Student: Which surface of the target, a lasso peptide biosynthesis B2 protein from Xanthomonadaceae, does this nanobody cover?
The target sequence is: MQKPLGHYTEVVAIVLAAKLRLELLPFAQVLDRVARGRRSAGVWNASSPAPEEDRLIRAAAVFRQVRLFVPVGMRCLIDSLALVKFLQKRKLHANIVFGVAIDPFSAHCWVQAGDLVLNDTLGNVASHIPIRVV
The starting nanobody is: EVQLVESGGGLVQAGGFLRLSCELRGSIASYDFIAWFRQAPGKEREFVAGMNFFTLYAEFVKGRFTISRDNAKSTVYLQMSSLKPEDTAIYFCARADFDGHLDSPDNYDYWGRGTQVTVSS

In silico complex, binder last:
Amino acid sequence: MQKPLGHYTEVVAIVLAAKLRLELLPFAQVLDRVARGRRSAGVWNASSPAPEEDRLIRAAAVFRQVRLFVPVGMRCLIDSLALVKFLQKRKLHANIVFGVAIDPFSAHCWVQAGDLVLNDTLGNVASHIPIRVV
Amino acid sequence: EVQLVESGGGLVQAGGFLRLSCELRGSIASYDFIAWFRQAPGKEREFVAGMNFFTLYAEFVKGRFTISRDNAKSTVYLQMSSLKPEDTAIYFCARADFDGHLDSPDNYDYWGRGTQVTVSS
Repeated sequence: MQKPLGHYTEVVAIVLAAKLRLELLPFAQVLDRVARGRRSAGVWNASSPAPEEDRLIRAAAVFRQVRLFVPVGMRCLIDSLALVKFLQKRKLHANIVFGVAIDPFSAHCWVQAGDLVLNDTLGNVASHIPIRVV
Repeated sequence: EVQLVESGGGLVQAGGFLRLSCELRGSIASYDFIAWFRQAPGKEREFVAGMNFFTLYAEFVKGRFTISRDNAKSTVYLQMSSLKPEDTAIYFCARADFDGHLDSPDNYDYWGRGTQVTVSS
């Protein structure tokens, strides 16, 4: 029971790797790594969305639950990169969306698969206009 | 350990050009948002332009100023053209983490000392 978090060491490693890459590498290189990870998983076909959605929702929920116990500050970019990596390891594909709101200006990013927002609320996402998808 | 060093300010005639430089020293992450603010005498600091992987310009300077970054030199530039006396101010370079209200001075945790820009009529 105390280790329903059998993913703890994995999530810690993924979050720390994301944090370090953002601090040490050019941002374009970090984003290119996300894109390469998505493509290298072989053929993914959108013809079977329902079973994939269930797996996406469950995996994202596991990540979010375990993330609460990781002693690294919660930041939208670190957490989005980490979540995408966690999903890729499970052959699940999602995108990082970068959005902005105008007046007042606000910037934010989140993880999305099709219409499914995996690590934010629909209200917060809807207030932002997407400007880049990775 | 984070330091922002502005240069390139000076006196210029209306209609003229000026390029400000902000040298980024220390531990500045690739996703950090770097912005220029300005402060005229008796006024509050106001956002001018900023960038990381996207670029934002205040409405009053759009079309006249261009922000850019040279990663090899760790320097952010503000190319100013068609300068007006109203652009007279101290220009500050500042750094914030990505996410949140990037046009608010309160979101920025590191500031340079500023460089004076004076536009004569």

Tutor: A largely hydrophobic patch of helices, strands and loops, with a few basic residues. Every structure and outcome here is computed, and nothing is measured. Numbering runs sequentially along each chain, with no antibody scheme.

Student: The starting nanobody has no reliable pose, so its contacts are unknown. Would Asp103Arg, in its CDR3, make it bind less well?

Tutor: Yes, less well, by prediction. The pose stays uncertain, so contacts cannot explain why.

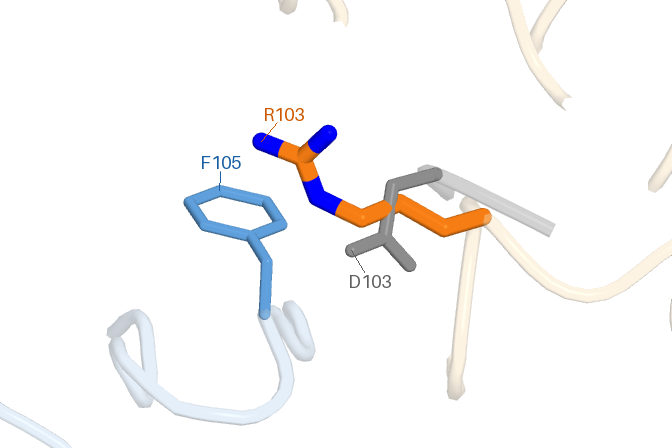
Asp103Arg near target Phe105, with the old side chain gray, the new one orange and target residues blue. Each close-up shows one of several predicted models, with close polar atoms joined by dashes; some don't hold up in repeat predictions, and the text doesn't count them.

Student: Is Ser30Trp, in CDR1, an improvement on the start?

Tutor: No, it's a predicted setback, again without a dependable pose. Tryptophan may be too bulky here.

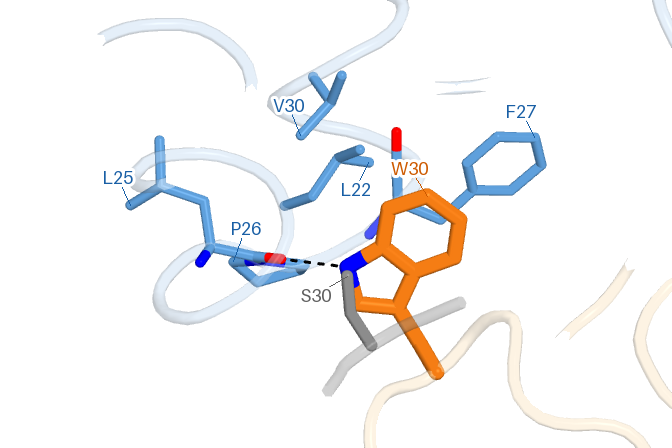
Ser30Trp near target Leu22, Pro26 and Phe27.

Student: Does His101Phe, in CDR3, improve or spoil binding?

Tutor: Neither, in the model. The phenylalanine rests against target Pro104 and Ser106 without apparent benefit, so the start remains the best design so far.

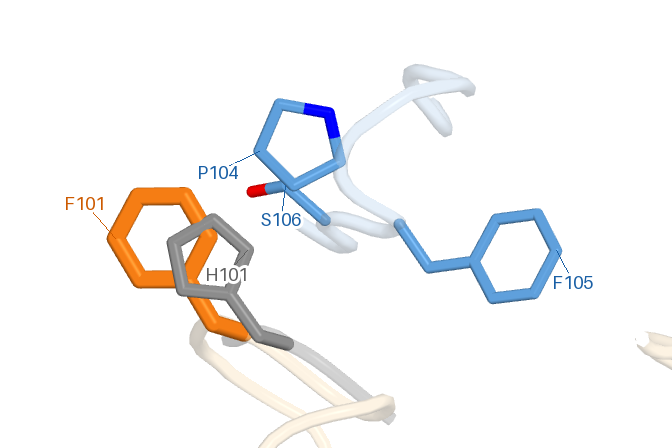
His101Phe with target Pro104, Phe105 and Ser106.

Student: How does Asp97Glu, also in CDR3, stack up against the start?

Tutor: Roughly level in predicted binding, and it isn't kept. Glutamate lies against target Arg75 and forms a salt bridge, but the cost of shedding water may offset that attraction.

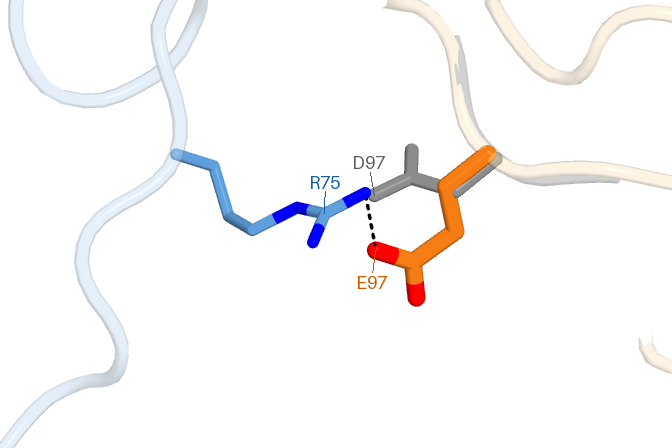
Asp97Glu with target Arg75.

Student: Would you expect Gly100Tyr, in the same loop, to loosen the hold?

Tutor: Yes, the modelled hold loosens, and no clear pose emerges. The loop may need glycine's small size or flexibility.

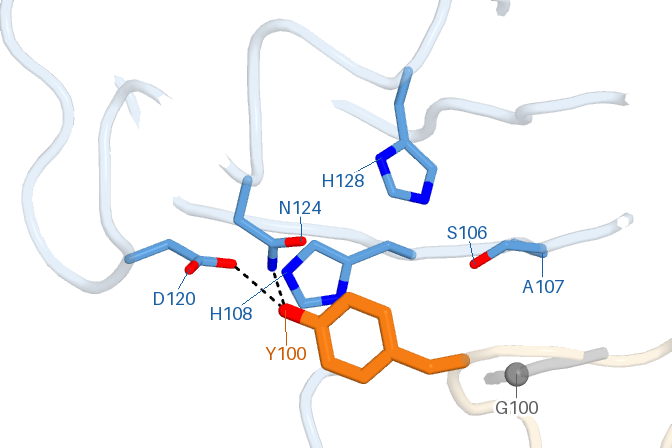
Gly100Tyr near target Ser106, Ala107 and His108.

Student: Back at position 97, would Asp97Tyr bind less well than the start?

Tutor: No, it's predicted to bind better, and becomes the best design so far. Tyrosine packs against target Arg75. Given the glutamate result, a flat ring probably suits that arginine better than an opposite charge does.

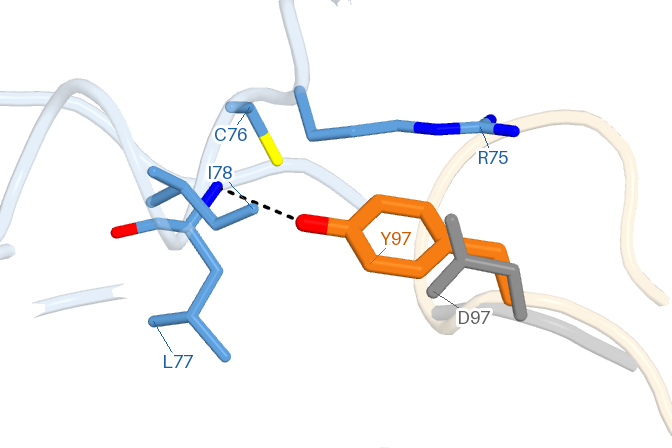
Asp97Tyr with target Arg75, Cys76 and Leu77.

Student: The nanobody's Phe98, in CDR3, now nestles among target Cys76, Leu77, Phe98, Ala107, His108 and Cys109. Is Phe98Tyr an improvement?

Tutor: No, predicted binding falls and the pose becomes unreliable. This mostly nonpolar pocket may lack room or a partner for the added hydroxyl.

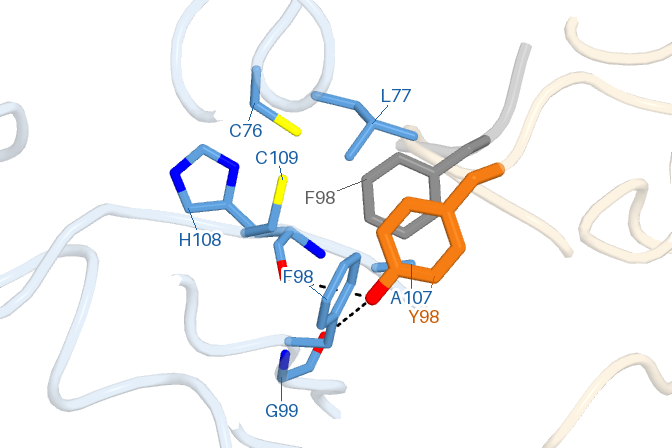
Phe98Tyr with target Cys76, Leu77, Phe98, His108 and Cys109.

Student: In CDR2, Phe53 lies against target Phe27 and Phe98. Does Phe53Leu help or harm binding?

Tutor: It harms it, by prediction, leaving no trustworthy pose. Leucine is hydrophobic too, but probably cannot replace a ring packed against two others.

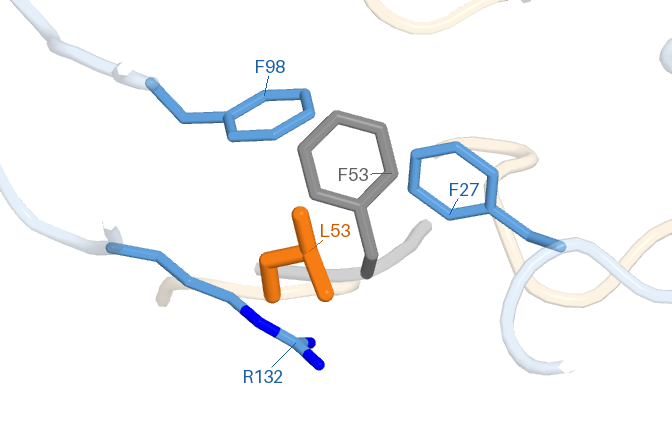
Phe53Leu with target Phe27, Phe98 and Arg132.

Student: Tyr31, in CDR1, touches target Leu22 and Leu77. How does Tyr31Phe compare with the best design so far?

Tutor: They're about level in the calculation, so tyrosine stays. Phenylalanine keeps both contacts and adds target Phe27, suggesting that the hydroxyl is dispensable.

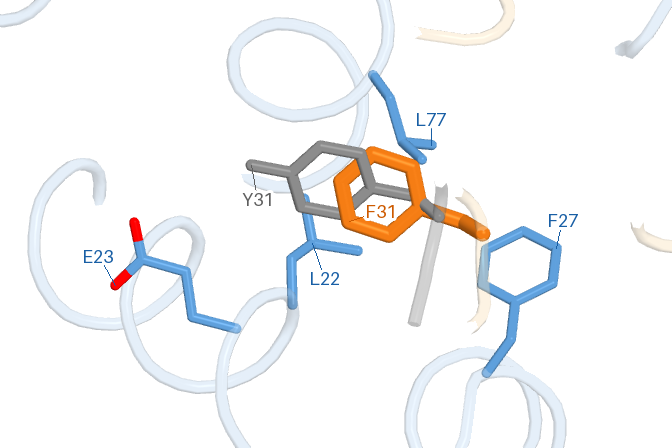
Tyr31Phe with target Leu22, Phe27 and Leu77.

Student: The nanobody's Tyr97 leans on target Arg75. Would Tyr97His loosen the hold?

Tutor: No, the predicted hold is essentially unchanged. Histidine meets the same arginine, consistent with a preference for a flat ring. Tyrosine is retained.

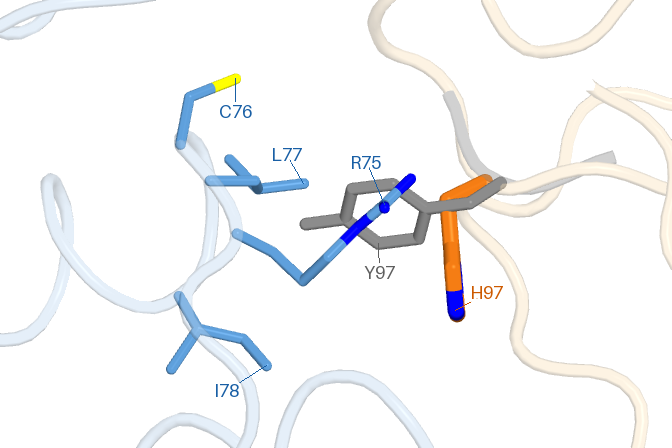
Tyr97His with target Arg75, Cys76 and Leu77.

Student: Asn52, in CDR2, makes no lasting contact with the target. Would Asn52Met bind less well?

Tutor: No, it's predicted to bind far better, and is carried forward. Methionine reaches target Phe27. The nanobody's Phe53 also gains target Ile131 and Arg132, and its Asp99 gains a hydrogen bond to target His108, although its Ser30 leaves target Pro26. A flexible, nonpolar side chain on Phe27 probably helps seat the wider interface.

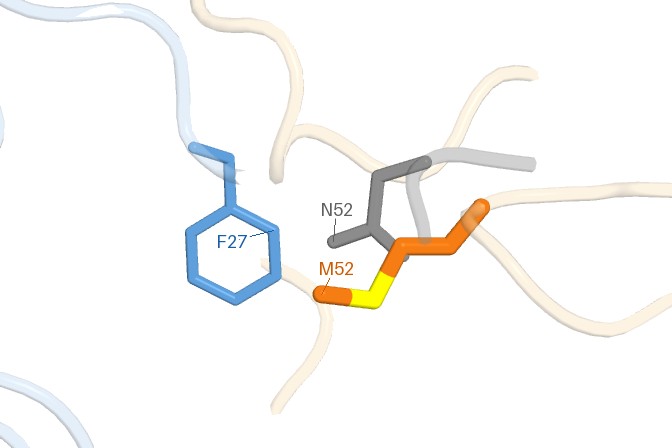
Asn52Met with target Phe27.

Student: The nanobody's Phe98 still contacts target Cys76, Leu77, Phe98, His108 and Cys109. Is Phe98Val an improvement?

Tutor: No, it's a large predicted loss. Valine only grazes target Ala107, and a new contact between nanobody Leu102 and that alanine doesn't compensate. With valine apparently too small and tyrosine too long or polar, the pocket seems matched to phenylalanine.

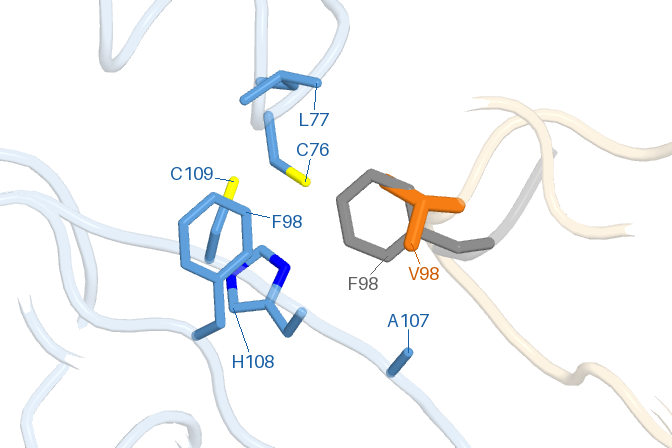
Phe98Val with target Cys76, Leu77, Phe98, Ala107 and His108.

Student: Ser30, in CDR1, hydrogen-bonds to the backbone of target Phe27. Does Ser30Asp improve or spoil binding?

Tutor: It improves predicted binding, giving a new best design so far. Aspartate keeps the hydrogen bond and also packs against Phe27. A compact carboxylate is a good partner for a backbone NH, which may explain why it suits a position where tryptophan did poorly in the starting design.

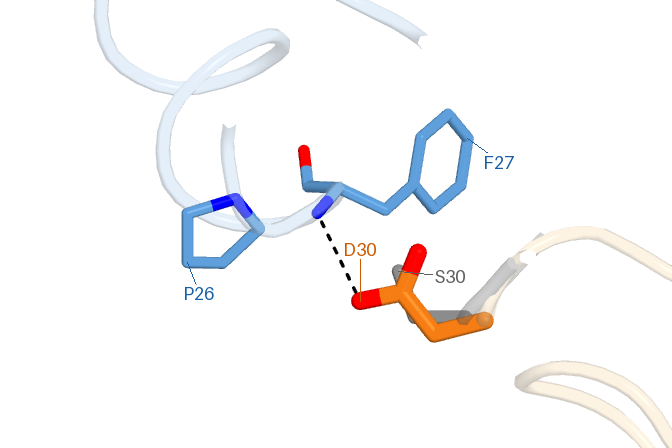
Ser30Asp with target Pro26 and Phe27.

Student: Its neighbor Ala29 has no persistent target contact. How does Ala29Pro stack up?

Tutor: Roughly level, as modelled. Proline makes no lasting contact either, and any stiffening of the loop brings no evident gain. Alanine stays.

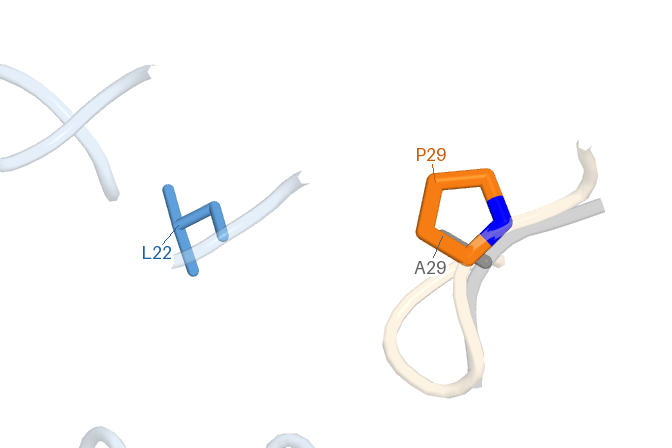
Ala29Pro near target Leu22.

Student: Leu102, in CDR3, shares a backbone-to-backbone hydrogen bond with target Phe105. Would you expect Leu102Ser to loosen the hold?

Tutor: Yes, the computed hold loosens greatly. Serine has no stable target contact, and the pose shifts. Nanobody Phe47, Phe53 and Phe54 lose target Phe105, Ile131 and Val100, respectively. Instead, nanobody Phe33 meets Val100 and Phe105, and nanobody Ala35 meets Phe105. Serine has the same backbone atoms, so leucine's side chain probably holds the loop in shape for that bond.

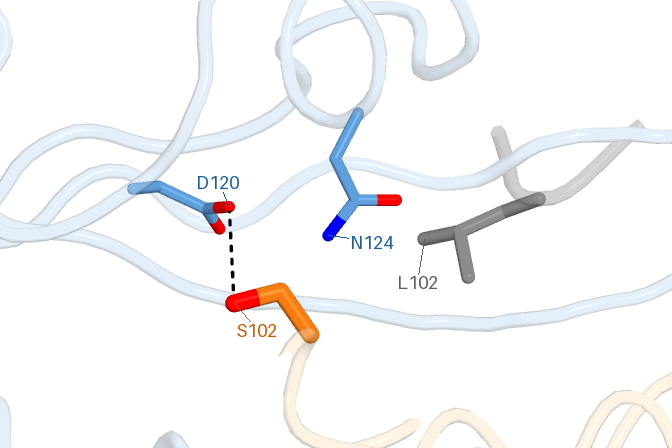
Leu102Ser, with the old binder laid onto the new pose, near target Asp120 and Asn124.

Student: Asp99, in CDR3, touches target Cys76 and hydrogen-bonds to target His108. Would Asp99His bind less well?

Tutor: Yes, far less well, by prediction. Histidine keeps Cys76 but loses the hydrogen bond, and the nanobody's Phe98 slips away from target Cys76 and Leu77 toward Ala107. Aspartate seems both to engage His108 and to position its neighbor.

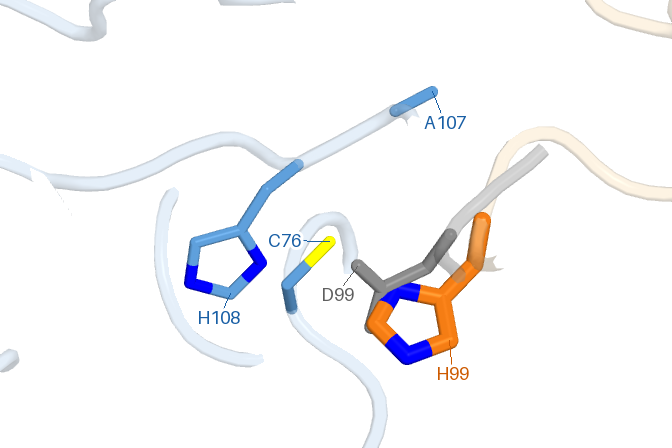
Asp99His with target Cys76, Ala107 and His108.

Student: Which design comes out best overall?

Tutor: The one carrying the mutations Asp97Tyr, Asn52Met and Ser30Asp. It has a confident modelled interface and is predicted to bind far better than the start.
Its sequence is: EVQLVESGGGLVQAGGFLRLSCELRGSIADYDFIAWFRQAPGKEREFVAGMMFFTLYAEFVKGRFTISRDNAKSTVYLQMSSLKPEDTAIYFCARAYFDGHLDSPDNYDYWGRGTQVTVSS

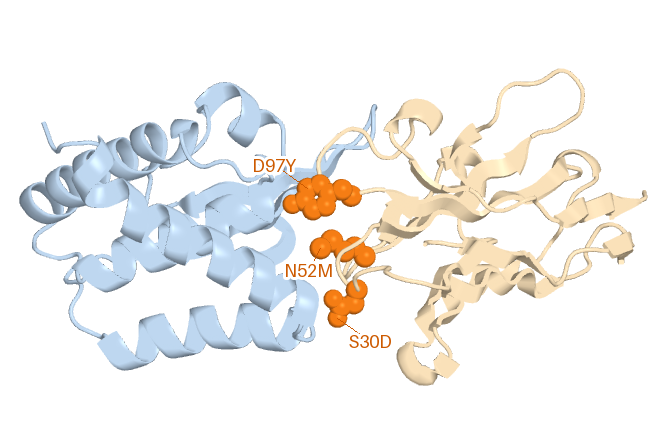
The whole final complex, with the target pale blue, the binder pale orange and the side chains that differ from the start as orange spheres.

Student: So what does this target want from a binder?

Tutor: The predictions favor phenylalanine at nanobody position 98, filling the pocket around target Leu77 and Phe98. They favor a flat ring at 97 against target Arg75, and aspartate at 99 for target His108. Small Gly100 and hydrophobic Leu102 appear to support CDR3's backbone hydrogen bonds to target Ala107 and Phe105, with nanobody Asp103 also bonding to the backbone of Phe105.

Around target Phe27, they favor methionine at nanobody position 52, aromatic rings at 31 and 53, and aspartate at 30 for the backbone. Nanobody Phe47, Phe54 and Leu56 add nonpolar cover over target Phe105, Val100 and Ile131, though no step tests them.

They disfavor shrinking Phe98 or adding a hydroxyl to it, leucine at nanobody position 53, bulky rings at 30 or 100, histidine at 99, serine at 102 and arginine at 103.